The target was the antitoxin Xre/MbcA/ParS-like toxin-binding domain-containing protein from Legionellales.

Target sequence: MNISENIQPRKNLVLTKAFCNLAKFYSLTGKDIKHITGISEAGFTRLNQGVKFISPDTKEGEMALLLLRVYRSLNSLVGNNHEKAKRWLNSRNQYFKKTPLEEMATVAGLVSVVNYLDAMRGKL

Starting nanobody, numbered sequentially along the chain: EVQLVESGGGLVQPGGSLRLSCAASGRTNGFLSEAWFRQAPGQEREFVAGILLQLDVTLYADSVRGRFTNSRDNSKNTLYLQMNSLRAEDTAVYYCAAIRMERDSENGRIKLTEYWGQGTLVTVSS

This is the structural model for those sequences.
Amino acid sequence: MNISENIQPRKNLVLTKAFCNLAKFYSLTGKDIKHITGISEAGFTRLNQGVKFISPDTKEGEMALLLLRVYRSLNSLVGNNHEKAKRWLNSRNQYFKKTPLEEMATVAGLVSVVNYLDAMRGKL
Amino acid sequence: EVQLVESGGGLVQPGGSLRLSCAASGRTNGFLSEAWFRQAPGQEREFVAGILLQLDVTLYADSVRGRFTNSRDNSKNTLYLQMNSLRAEDTAVYYCAAIRMERDSENGRIKLTEYWGQGTLVTVSS
Repeated sequence: MNISENIQPRKNLVLTKAFCNLAKFYSLTGKDIKHITGISEAGFTRLNQGVKFISPDTKEGEMALLLLRVYRSLNSLVGNNHEKAKRWLNSRNQYFKKTPLEEMATVAGLVSVVNYLDAMRGKL
Repeated sequence: EVQLVESGGGLVQPGGSLRLSCAASGRTNGFLSEAWFRQAPGQEREFVAGILLQLDVTLYADSVRGRFTNSRDNSKNTLYLQMNSLRAEDTAVYYCAAIRMERDSENGRIKLTEYWGQGTLVTVSS
């Protein structure tokens, strides 16, 4: 491990912690993370161990930011009820014609889920 | 098309109870949310209670929390508002509303359509 080469701004540490917490709260597996963000299963393990950090300047970092946006929107709607959020992510959604988790496995699908949740927050 | 019909309004004494119904018919698949609003004379329409159908989240205005219960019979496509411990300030026309979310077939963007019932009058008076 080379921590001195990965000395990061406070932003990258905060981002990495938020991302790992999101994965824990929603019970996302290393496979889920890989399918959504492109971060390898080994890379995700290193993020959880605190020996790797996410940079928003990478493609994987941009996907992680989009997933964090999904988390913040969904968590706001369910009032921190992670069980309701997990149920939604894993239930077939008529708009997507699949589960939101499956929809997020492509870049276009991840953006679609962000837009769906943004629309929902504006209509109640 | 989609039609929402409220019923169950009437005159009731303070402390009394009423149960409002909203029967939905037509193309009701794809509803994102359903809600009750109310409007007293000279006031703006205000939110009372609602449900985010896909999330199974029920929301209440602070003024009715603990007194009103929002529920749904999916087999009848009917939304209910059980109103208990009614007060004079609950006097209003109560409206049922629903939001449909679908993709616009021409451009793929989100299309939101609002549907409203015609209202049912609730009067709470001695």

All structures and binding effects here were predicted by computer, not measured in a laboratory.

## Design 1: Q54E and L112Q

In the starting nanobody, Q54 in CDR2 only grazed target W88, R92, N93 and Y116, while L112 in CDR3 packed against target K123. Together, Q54E and L112Q were predicted to be neutral, and the parent stayed unchanged. The binder adopted a different pose, with E54 against target R10, and Q112 against target K52 and hydrogen-bonded to the target's F53 backbone. This said little about either mutation at the original site.

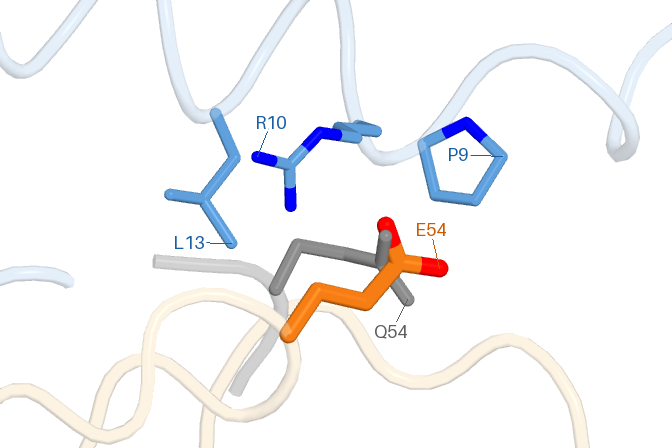
Q54E near target P9, R10 and L13, with the old binder laid onto the new pose (old side chain gray, new orange, target residues blue). Dashes in these pictures mark polar contacts in a single prediction; some don't hold up in repeat predictions, and the text doesn't count them.

## Design 2: N29S and S33G

Both mutations fell in CDR1, where N29 brushed target Q94 and S33 lay at the edge of target K123 and L124. The pair was predicted to impair binding, and no reliable pose emerged. Glycine may have loosened the loop, but the two effects could not be separated.

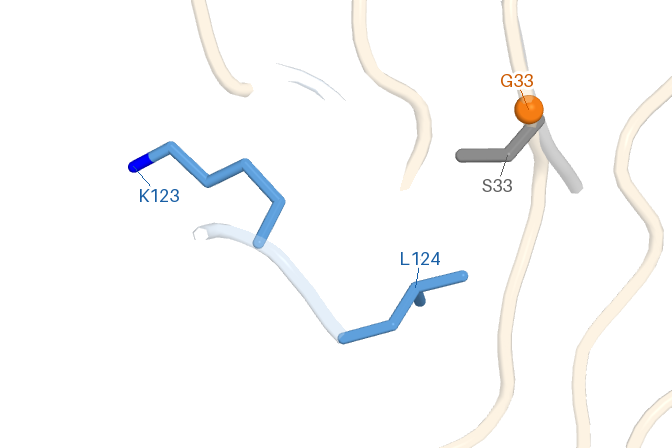
S33G with target K123 and L124.

## Design 3: Q54N

Q54N shortened the CDR2 side chain near target W88, R92, N93 and Y116 by one carbon, keeping its amide. This was predicted to be harmful, and the complex could not be modelled with confidence. Glutamine's reach may have mattered despite its faint contacts.

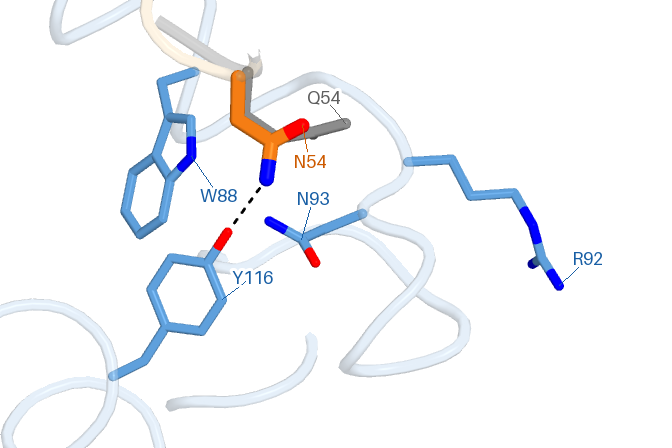
Q54N with target W88, R92, N93 and Y116.

## Design 4: N29A

N29A removed the CDR1 amide that skimmed target Q94. The mutation was predicted to be harmless but offered no gain, so it was not kept. A29 made similarly marginal contact, suggesting that the amide contributed little.

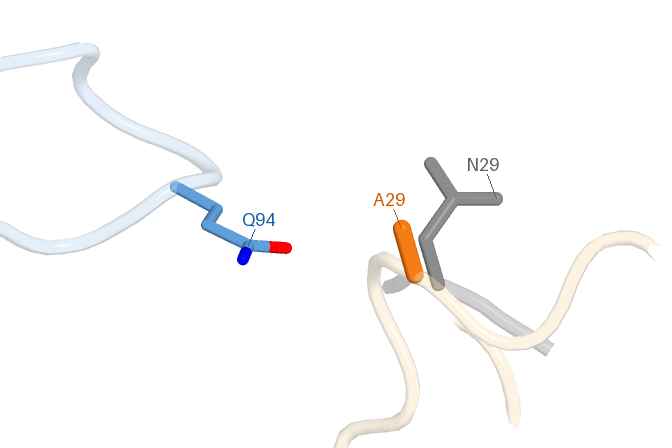
N29A beside target Q94.

## Design 5: V57T and I99Y

V57 in CDR2 rested on target V78, and I99 in CDR3 on target K123. Combining V57T with I99Y was predicted to be deleterious and left the pose uncertain. Threonine's hydroxyl may have suited the nonpolar contact poorly, or tyrosine may have been too large.

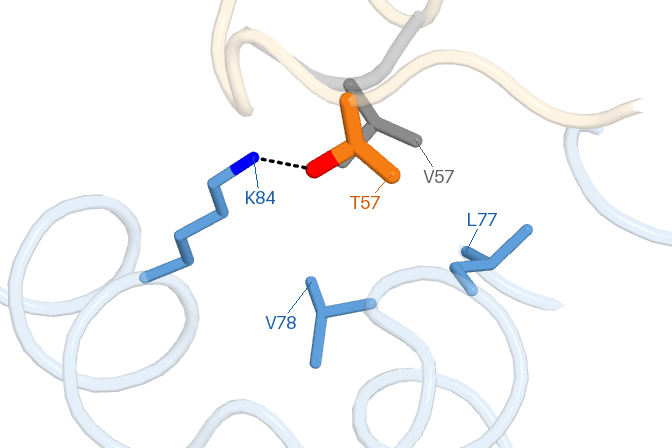
V57T with target L77, V78 and K84.

## Design 6: E114R

E114R reversed the charge of a CDR3 residue that formed a salt bridge with target K123. It was predicted to improve binding and became the parent. R114 hydrogen-bonded to the backbone of target L124, and binder S33 gained a bond to the backbone of target K123. L124 ends the target sequence, and a long, positive hydrogen-bond donor plausibly suited the exposed oxygens there well enough to outweigh the lost salt bridge.

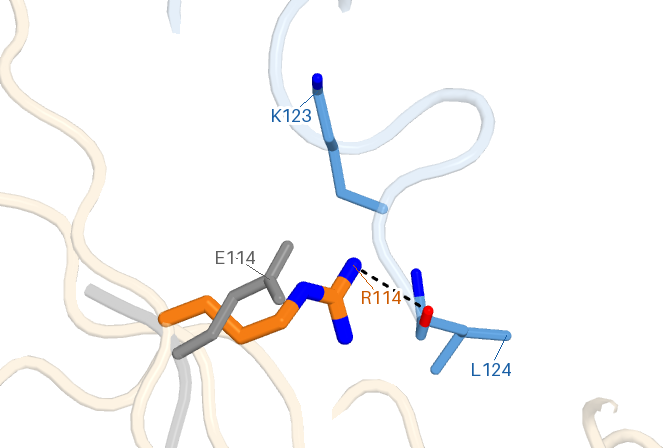
E114R with target K123 and L124.

## Design 7: G50F

G50F put an aromatic ring on a CDR2 glycine that only just reached target L124. The prediction was severely damaging, with no dependable pose. There was probably no room for the ring, either against the target or within the nanobody.

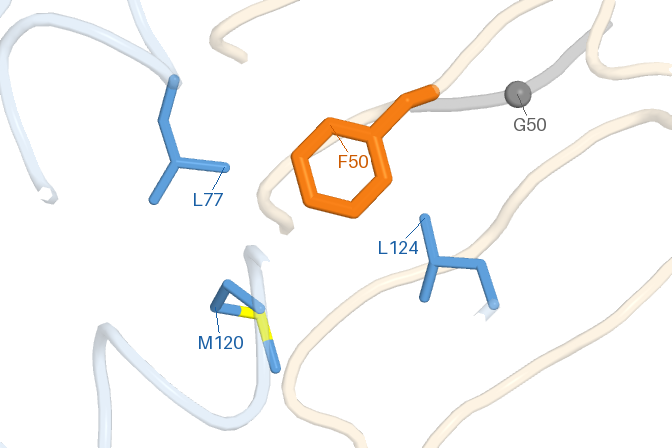
G50F with target L77, M120 and L124.

## Design 8: E102S and L112K

In CDR3, E102 lightly touched target Y95 and L112 packed against target K123. E102S with L112K was predicted to be advantageous, and both were carried forward alongside E114R.

S102 remained peripheral, whereas K112 packed on target A119 and hydrogen-bonded to its backbone. Binder Q54 gained hydrogen bonds to target W88 and Y116, and binder G30 a backbone bond to target Q94. The binder lost the bond from S33 to target K123, along with packing of I99 on target K123 and M101 on target Y95. Lysine may have suited the free carbonyls at the end of the target helix, although this design alone could not assign the credit.

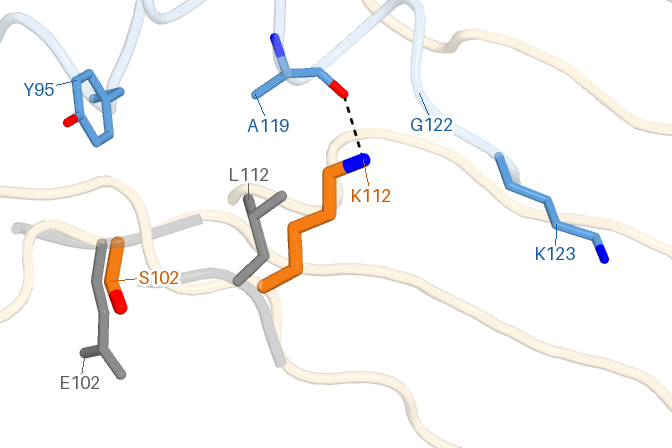
L112K and E102S with target Y95, A119, G122 and K123.

## Design 9: L55R

L55 in CDR2 nestled among target L74, L77, V78, W88 and M120. L55R was predicted to be highly deleterious and yielded no trustworthy pose. Burying a charge in this hydrophobic pocket would likely carry a heavy desolvation cost.

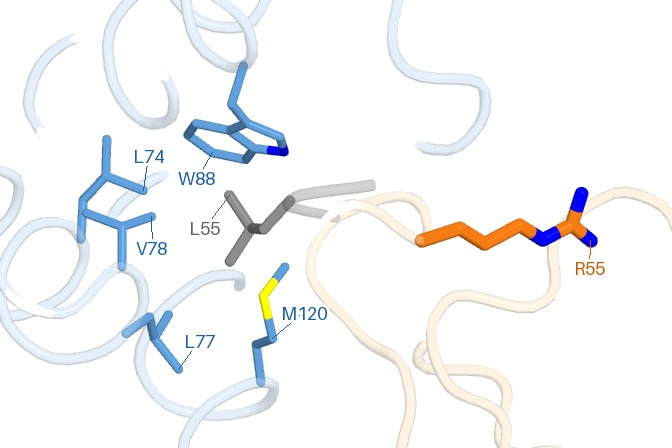
L55R laid onto the parent's pose, among target L74, L77, V78, W88 and M120.

## Design 10: K112L

K112L restored the original leucine while keeping S102, replacing the lysine that packed on target A119 and bonded to its backbone. The reversion was far inferior by the score. L112 packed on target A119 and K123 but could not supply the hydrogen bond. Binder Q54 also lost its bonds to target W88, N93 and Y116, while binder M101 regained target Y95. This pointed to lysine as the main source of the gain in design 8.

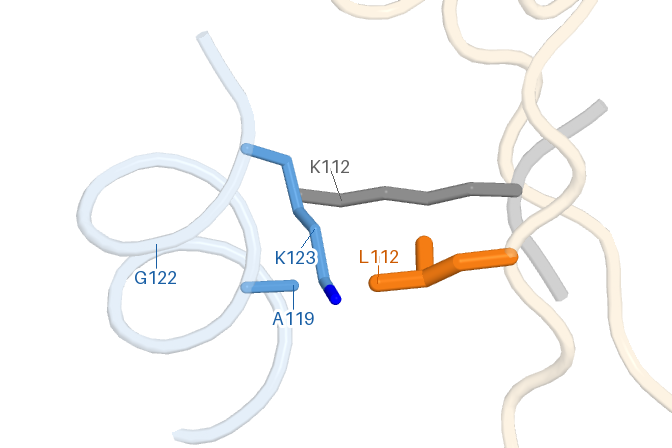
K112L with target A119, G122 and K123.

## Design 11: R103D

R103 in CDR3 lay against target Y95 and hydrogen-bonded to target S112. R103D was predicted to impair binding sharply. D103 had no lasting target contact, and binder Q54 again lost its three hydrogen bonds, although binder M101 picked up target Y95. Aspartate presumably lacked both the length to cover the ring and the ability to donate a hydrogen bond.

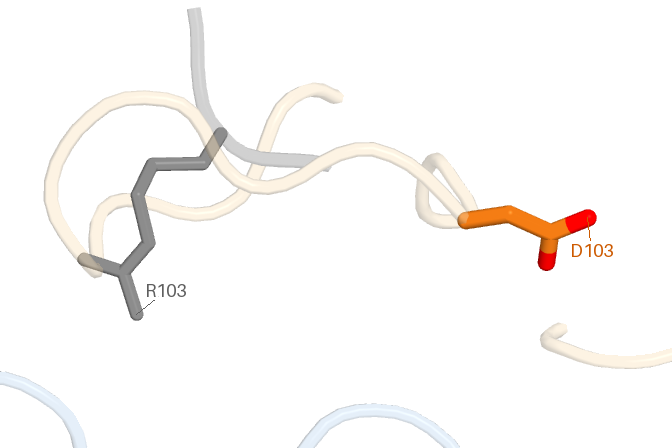
R103D, with the old binder laid onto the new pose and no target residue close enough to draw.

## Design 12: G30A

G30A added a methyl group where CDR1 made a backbone hydrogen bond with target Q94. It was predicted to be harmful. A30 merely brushed that residue, and the loop may have needed a backbone shape that favors glycine. The changes at binder Q54 and M101 matched the previous two designs, so they probably reflected a general shift in fit.

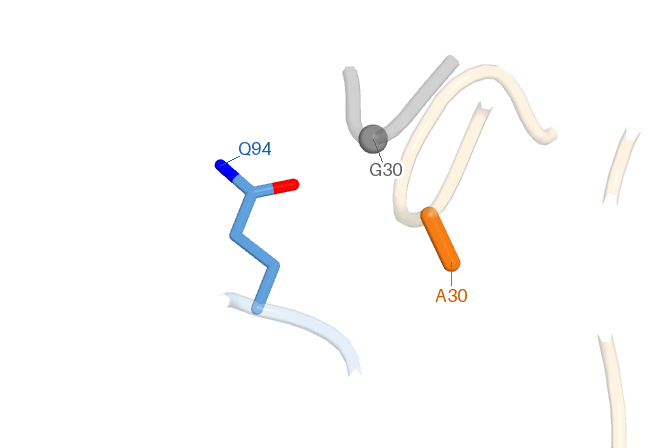
G30A beside target Q94.

## Design 13: I110P

I110 in CDR3 packed against target N115 and A119. I110P was predicted to be beneficial and joined the parent. P110 kept both contacts and added target Y95 and Y116. Binder M101 now packed on target Y95, binder R103 hydrogen-bonded to the same tyrosine, and binder K112 bonded to the target's G122 backbone.

The bond between binder G30 and target Q94 disappeared, as did packing of binder L52 on target M120 and binder K112 on target A119. Proline's compact ring probably fitted closely against the helix, and may also have stiffened CDR3 in a useful shape.

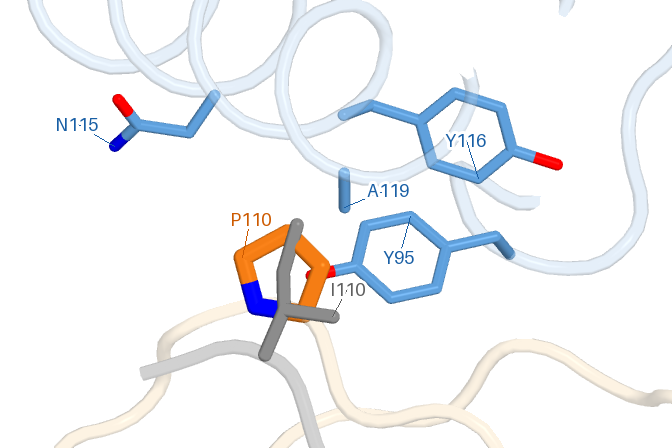
I110P with target Y95, N115, Y116 and A119.

## Design 14: G30L

G30 in CDR1 now made only glancing contact with target Q94. G30L was predicted to be damaging, even though leucine packed on target Q94 and Y95. Binder F37 lost target L124, and binder P110 lost target Y116. Binder R103 moved its hydrogen bond to the backbone of target Y95, and binder K112 regained packing on target A119. Since alanine had also fared worse, glycine's conformational freedom seemed more valuable here than added contact.

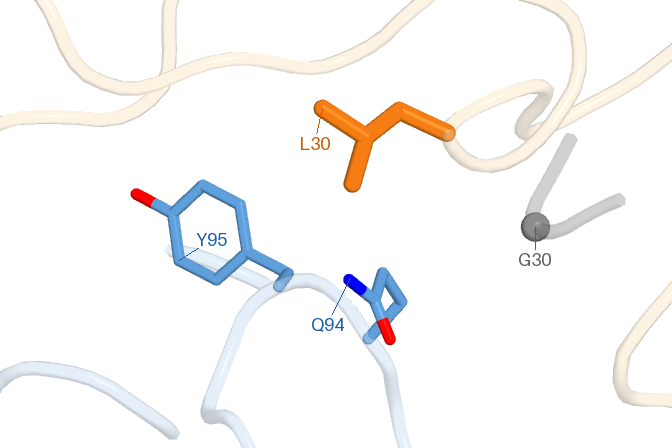
G30L with target Q94 and Y95.

## Design 15: N107T

N107T changed a CDR3 residue that had no persistent contact with the target. It was predicted to be tolerated, without benefit, and the parent was retained. T107 also stayed clear of the target, and binder R103 lost its hydrogen bond to target Y95 at no evident cost.

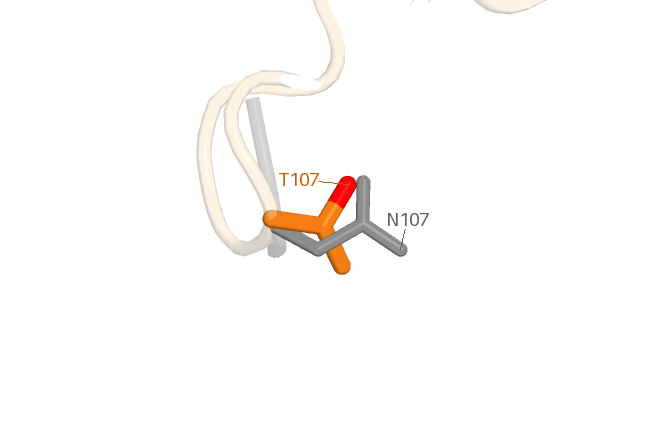
N107T, with no target residue close enough to draw.

## The final design and the target's preferences

The best overall was design 13, carrying E102S, I110P, L112K and E114R. It had a confidently modelled interface and was predicted to bind far better than the starting nanobody.

Final sequence: EVQLVESGGGLVQPGGSLRLSCAASGRTNGFLSEAWFRQAPGQEREFVAGILLQLDVTLYADSVRGRFTNSRDNSKNTLYLQMNSLRAEDTAVYYCAAIRMSRDSENGRPKKTRYWGQGTLVTVSS

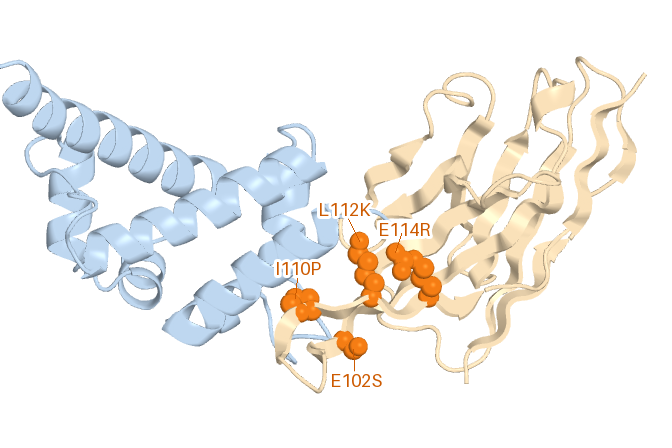
The final complex, with the target pale blue, the binder pale orange and side chains that differ from the start as orange spheres.

The predictions favored a hydrophobic anchor at binder L55, seated among target L77, V78, W88 and M120. Around it, binder V57 covered target V78, L32 covered target Y116 and M120, and framework F37 and F47 met target L124. Binder Q54 offered an amide long enough to reach target W88 and Y116, while binder D56 made a backbone bond with target K84.

In CDR3, they favored compact P110 against target Y95, N115, Y116 and A119, with the long side chains of M101 and R103 also on target Y95. The target's C-terminal end suited long, positive donors despite its own lysine: binder K112 bonded to the backbone of target A119, G122 and K123, and binder R114 to that of target K123 and L124.

The changes to avoid in the binder, according to the predictions, were a positive charge at 55, bulk at 50, a shorter amide at 54, a short acid at 103, a return to leucine at 112, and replacing glycine at 30. Binder positions 29 and 107 appeared more forgiving, each on the evidence of one single substitution.